Biochemist: The target is shikimate kinase from Betaproteobacteria: MPNIQLVGIFIVSKQNNIFLIGLMGAGKTTIGKQLSQRLGKTFYDTDHEVEKRTGVKVSVIFELEGEAGFRKREAGVIKDLALLDDIVLATGGGAVLSEANRQVLQNNGHVIYLRAAVDDLWKRMRWDKQRPLLQNVDIRATLEALYTERHPLYTETANLIVDTGRHPAAVLINQIKKAYLKR
The starting design is a 69-residue minibinder: MLSKEELFEKMKTDLRRIAKNNGYDSKKAERLIKNMEKDYESFDKDEDKIKDSDNGWIELFIFIMKKGK

Here is the predicted structure of the unmutated complex.
Amino acid sequence: MPNIQLVGIFIVSKQNNIFLIGLMGAGKTTIGKQLSQRLGKTFYDTDHEVEKRTGVKVSVIFELEGEAGFRKREAGVIKDLALLDDIVLATGGGAVLSEANRQVLQNNGHVIYLRAAVDDLWKRMRWDKQRPLLQNVDIRATLEALYTERHPLYTETANLIVDTGRHPAAVLINQIKKAYLKR
Amino acid sequence: MLSKEELFEKMKTDLRRIAKNNGYDSKKAERLIKNMEKDYESFDKDEDKIKDSDNGWIELFIFIMKKGK
Repeated sequence: MPNIQLVGIFIVSKQNNIFLIGLMGAGKTTIGKQLSQRLGKTFYDTDHEVEKRTGVKVSVIFELEGEAGFRKREAGVIKDLALLDDIVLATGGGAVLSEANRQVLQNNGHVIYLRAAVDDLWKRMRWDKQRPLLQNVDIRATLEALYTERHPLYTETANLIVDTGRHPAAVLINQIKKAYLKR
Repeated sequence: MLSKEELFEKMKTDLRRIAKNNGYDSKKAERLIKNMEKDYESFDKDEDKIKDSDNGWIELFIFIMKKGK
């Protein structure tokens, strides 16, 4: 029951899927799109897929249904997309809060945690590199709290952890591709 | 396609609606929106670097508002 049975055709239980997890600002969408192009896979983004299915922006879902409503829709999207083959999926930063989501991802593909230091995440969310890093301490402190809460979940869910640091996307994609092809 | 100014106003409107419908403290929400507006106004339009930041701002807002609820 916990695995795909072979029934007249040889179905591999772990599709050629790559799932990207990590905090907002880690580059999941940017890296995911480029990685999918380099590997010939189809790219999906959970937030975009939720918007496609509902016909409304994620902000409207949070407005009308709250976080719980968004998380329910997010889980449905992850469940459906994980059953596809040959995809790269960029997940939302909170997707790992659900144990069901962690299991679906782990069972259906190769999970990559794009890990970055909080200072690097904050810099990537800012467009103006000349501003002092601590000008808005509440936002940076919030990223630290999110990291502390979610880092253990990302770590236990991932098959591969990639430290993004300040590397260009091309460097990270080559690192991921090399590690992925060795498995 | 929305201008940068139109995107600011849309984001602020969305966050206010989220706060109202989820019962968050309106004074705290307005302070946070003002802080986020300052950071958002400094952002470059280089969308290729950080593409998942739009919903990231919503997630940060929700996380902060839940902690101080």
What does the site look like?

Structural biologist: It includes the target's loop from L23 to G27 and the helix after it, the glycines G92 to G94, and the stretch from R124 to W127. Target helices carrying F62, R71 and L146 also contribute. Every structure here is computed, as is every verdict on whether binding strengthens, weakens or holds; nothing is measured.

Biochemist: The first mutant has K38->Y, I50->H and I62->Y. What do the original residues touch?

Structural biologist: That is unknown, since the starting design has no reliable pose. Computed binding goes down. The mutant cannot be placed reliably either, so contacts offer no explanation.

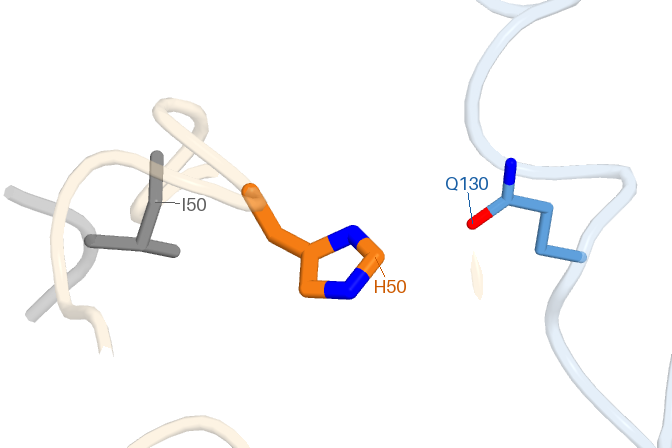
I50->H near target Q130, with the old binder laid onto the new pose; old side chains are gray, new ones orange and target residues blue. The close-ups each come from a single predicted structure, whose polar contacts are dashed; the text counts only contacts that most of the models share.

Biochemist: What about I18->N in the binder's first helix, with K51->T in a loop?

Structural biologist: Again the old residues have no known partners. The pair is predicted to be deleterious, and the pose stays uncertain. The starting sequence remains the working design, against which mutants are compared.

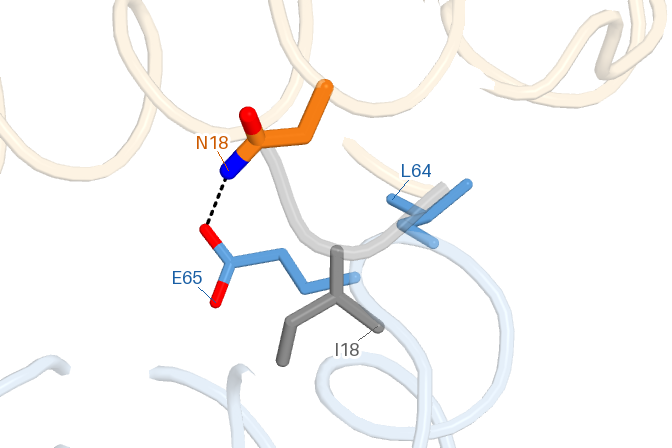
I18->N near target L64 and E65, with the old binder laid onto the new pose.

Biochemist: And N22->Q, L32->A and I50->F, from that same unplaced start?

Structural biologist: Predicted affinity rises, and this becomes the working design. A credible pose appears. Q22 hydrogen-bonds to the backbone of target E63 and rests against G66. F50 lies against the target's G27, R124 and T164, making a backbone hydrogen bond with G27, while A32 has no consistent partner. A flat ring may suit the exposed backbone of a glycine, but the three swaps share the credit.

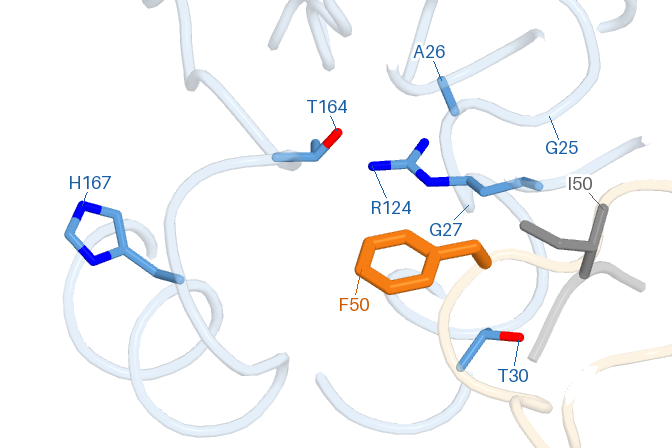
I50->F with target G27, R124 and T164.

Biochemist: How do F43->L, I58->G and E59->L fare?

Structural biologist: F43 grazes the target's R126 and W127, and I58 sits against its V58, S59 and F62. Binder E59 forms salt bridges with target R71 and R150, though it is also near the like-charged E74. The mutant is predicted to be severely damaging, and no dependable pose survives. Losing both nonpolar packing and charge pairing could explain that, and glycine may also loosen the binder's third helix.

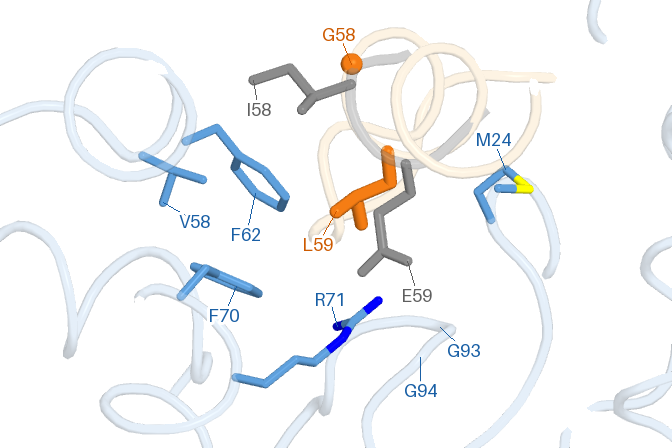
E59->L and I58->G laid onto the earlier pose, near target V58, F62 and R71.

Biochemist: What happens with D39->E, F43->S and L60->V?

Structural biologist: D39 touches target I139, F43 has only its glancing contacts, and L60 meets target T142. The combination is predicted to be neutral and is not kept. E39 adds hydrogen bonds to the target's N136 and the backbone of W127, but S43 has no regular partner and V60 only brushes the surface. Some contacts elsewhere disappear, so gains and losses may cancel.

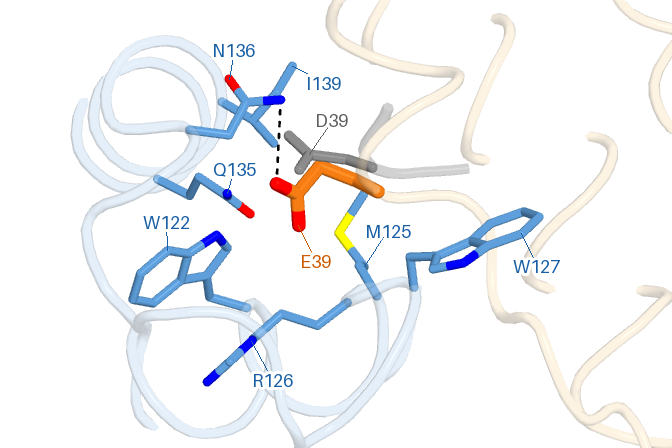
D39->E with target W127, N136 and I139.

Biochemist: Suppose the swaps are F43->Y and I58->F.

Structural biologist: They replace the lightly engaged F43 and the isoleucine lying on target V58, S59 and F62. This mutant comes out behind in the prediction. Y43 reaches target M125, while F58 keeps S59 and F62 but loses V58, and binder D52 loses target G25. The ring may fit that patch less well than isoleucine, though neither swap is isolated.

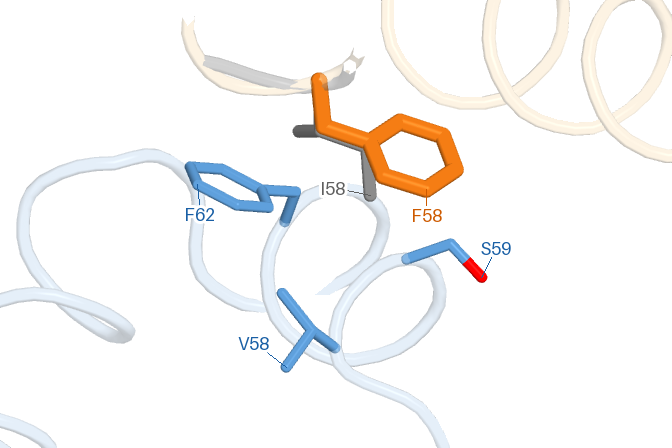
I58->F with target V58, S59 and F62.

Biochemist: What of F63->Y and I64->Y, neighbours in the third helix?

Structural biologist: Both old residues contact target T142, and F63 also covers A145 and L146. Predicted affinity falls steeply, and the binder can no longer be placed with confidence. Perhaps the added bulk and hydroxyls are hard to accommodate against that largely nonpolar helix face.

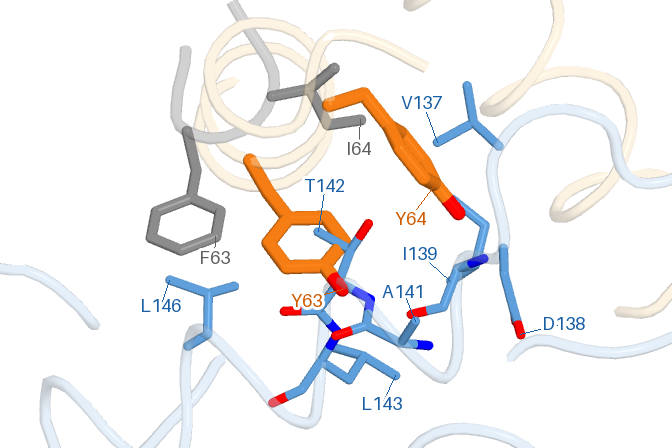
F63->Y and I64->Y laid onto the earlier pose, near target T142 and L146.

Biochemist: And N35->D by itself?

Structural biologist: N35, in the second helix, skims the target's L134, N136 and V137. The swap is predicted to be tolerated, with no clear gain, so asparagine stays. D35 touches target I139. The position is probably too peripheral for the new charge to matter.

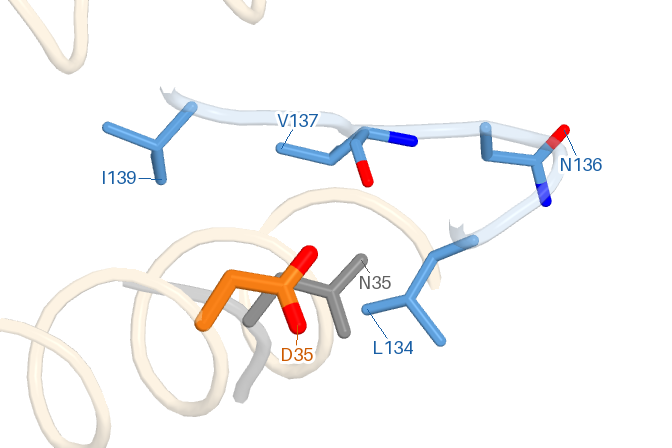
N35->D with target L134, N136, V137 and I139.

Biochemist: What does K51->L do?

Structural biologist: K51 uses its backbone to hydrogen-bond with target T29 and T30. Computed binding is about unchanged, and the swap is not adopted. The pose shifts, those bonds disappear, and L51 only grazes target R124. The contacts don't explain why this costs so little.

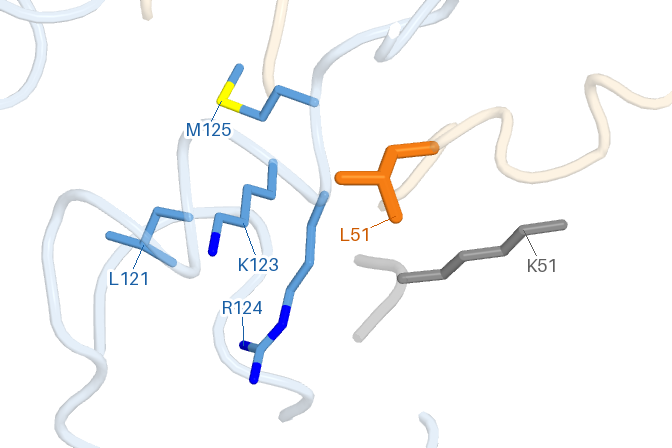
K51->L near target R124, with the old binder laid onto the new pose.

Biochemist: How about I18->M?

Structural biologist: I18 nestles against the target's F62 and E63. Methionine is predicted to be damaging, and the pose becomes uncertain. Both side chains are nonpolar, so the compact, branched shape of isoleucine may be what matters.

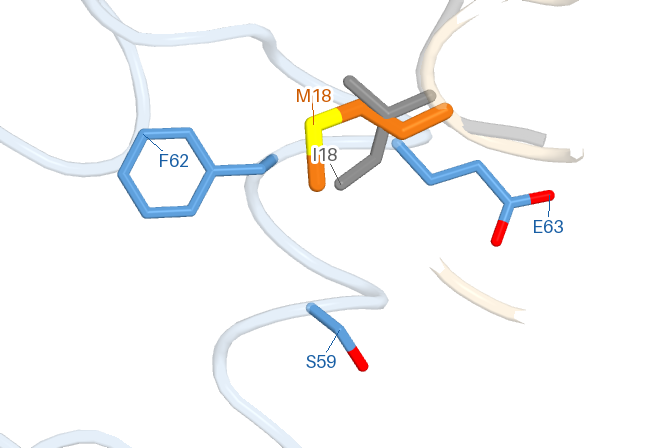
I18->M with target S59, F62 and E63.

Biochemist: And D39->M?

Structural biologist: D39 holds a carboxylate against target I139. The swap is predicted to be strongly advantageous and joins the working design. M39 spans the target's M125, I139 and L143. Elsewhere, binder L60 gains target M24 and binder F63 gains E149, although K51 loses backbone bonds. A flexible nonpolar chain probably suits this greasy patch better than an acid; glutamate, in the earlier mutant, kept the charge and brought no net gain.

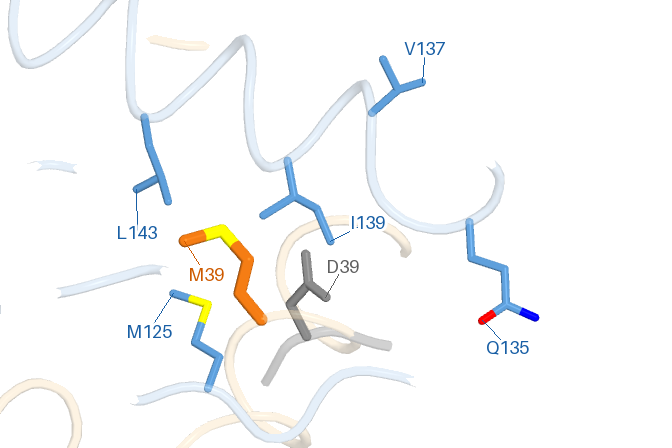
D39->M with target M125, I139 and L143.

Biochemist: What comes of F43->E with F63->V?

Structural biologist: F43 now rests on target M125, and F63 on A145, L146 and E149. Computed binding goes down. E43 merely brushes target R124, and V63 touches T142 and L146 but misses A145 and E149. Losing either ring's packing could be responsible, despite new hydrogen bonds elsewhere.

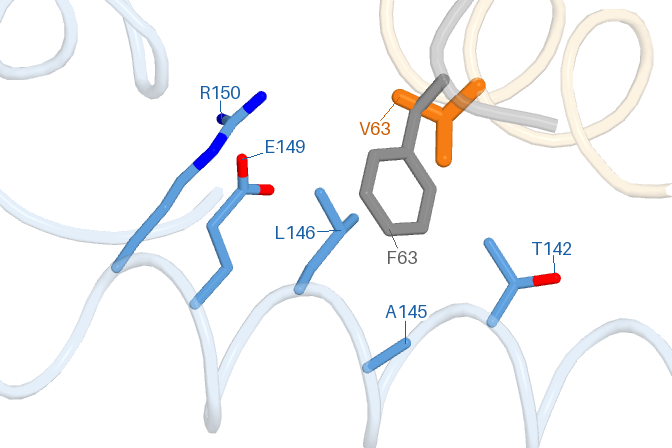
F63->V with target T142, A145, L146 and E149.

Biochemist: Take F43->W with G56->E.

Structural biologist: F43 has its contact with target M125, while G56, in the third helix, hardly reaches M24. The pair is predicted to be beneficial, and both enter the working design. W43 covers the target's G25, L121 and M125. E56 lies along target M24 and G92, forms a salt bridge with K28 and hydrogen-bonds to the backbone of G93. The larger ring plausibly buries more surface, and the acid fills a gap beside a positive charge, but their contributions can't be separated.

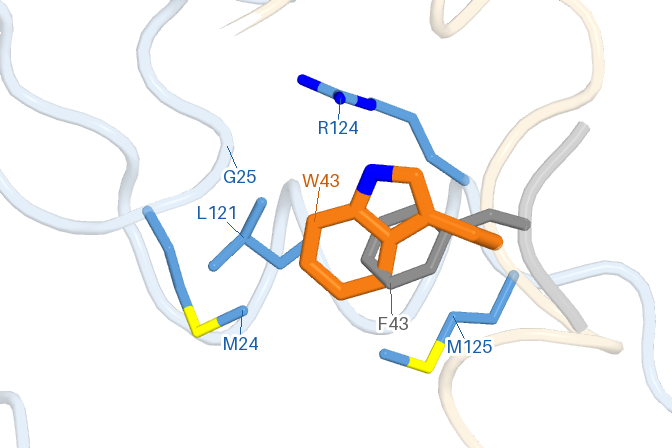
F43->W with target G25, L121 and M125.

Biochemist: What about M39->H, E41->Q and K49->I?

Structural biologist: M39 sits on target M125, I139 and L143. E41 has no lasting partner, and K49 skims target T30 and A169. The mutant comes out behind in the prediction. H39 loses L143, Q41 remains unengaged, and I49 just grazes T30. Binder S42 also loses its hold on target R126 and W127. A more polar residue at 39 is a plausible cause, though the other swaps may contribute.

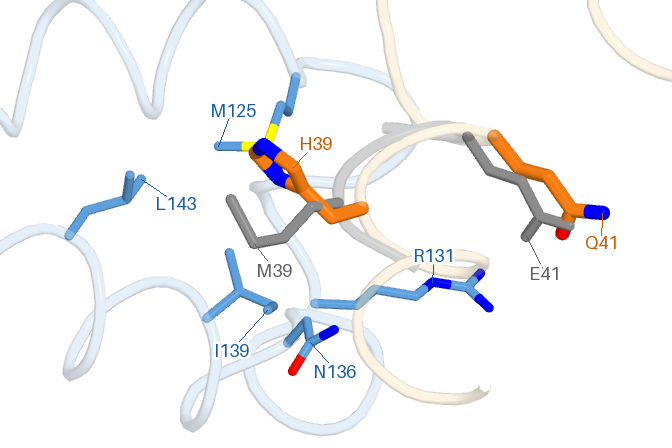
M39->H and E41->Q, with target M125, I139 and L143.

Biochemist: And F63->I alone?

Structural biologist: The ring lies across the target's A145, L146 and E149. With isoleucine, predicted affinity falls sharply. I63 retains only L146, and binder Q22, S42 and D44 lose contacts too. Being nonpolar is apparently not enough here: the ring's reach may help seat the whole binder.

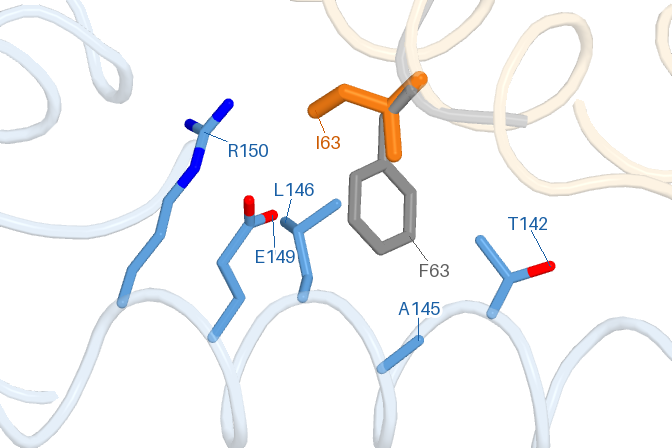
F63->I with target A145, L146 and E149.

Biochemist: How do E41->I, D52->K and F63->T turn out?

Structural biologist: E41 is unengaged, and F63 covers the same helix face. D52 hydrogen-bonds to the target's backbone from G25 through K28 and forms a salt bridge with K28. The mutant is predicted to be highly deleterious. I41 finds no steady partner, K52 only lies against target M24, and T63 meets T142 and L146. That glycine-rich target loop is of the kind that cradles phosphate, so it probably suits an acid better than lysine. Still, replacing F63 can be very costly by itself, so K52's share is uncertain.

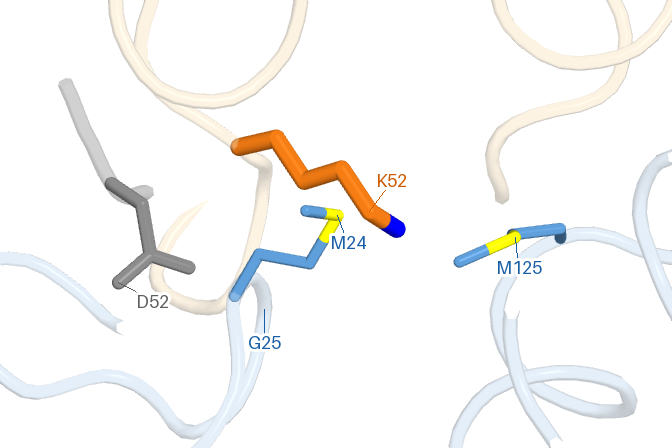
D52->K near target M24 and G25, with the old binder laid onto the new pose.

Biochemist: Which design is best overall?

Structural biologist: The one carrying N22->Q, L32->A, D39->M, F43->W, I50->F and G56->E: MLSKEELFEKMKTDLRRIAKNQGYDSKKAERAIKNMEKMYESWDKDEDKFKDSDNEWIELFIFIMKKGK
Its predicted binding is far better than the starting design's, and its interface is modelled with confidence.

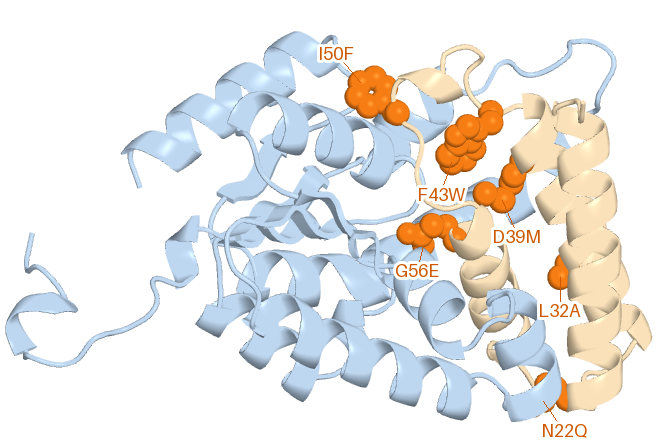
The final complex, with the target pale blue, the binder pale orange and side chains that differ from the start as orange spheres.

Biochemist: So what does this target want from a binder?

Structural biologist: The predictions favor nonpolar side chains of particular shapes. Single swaps give the clearest cases: methionine at binder position 39 for the target's M125, I139 and L143; phenylalanine at 63 for its A145, L146 and E149; and isoleucine at 18 beside its F62 and E63. Combined swaps also support binder W43 against target L121 and M125, F50 against target G27, and I58 against target V58 and F62.

They also favor acids facing the target's backbone and basic groups, again from combined swaps: binder D52 at the glycine-rich loop, E56 by target K28, and E59 by target R71. Binder Q22 adds hydrogen bonds to the backbone of target F62 and E63.

Binder positions 35 and 51 each accept the single swap tried. On these predictions, avoid smaller side chains at 63, methionine at 18, paired tyrosines at 63 and 64, charged or polar residues at 39, and removal of the acids at 52 and 59.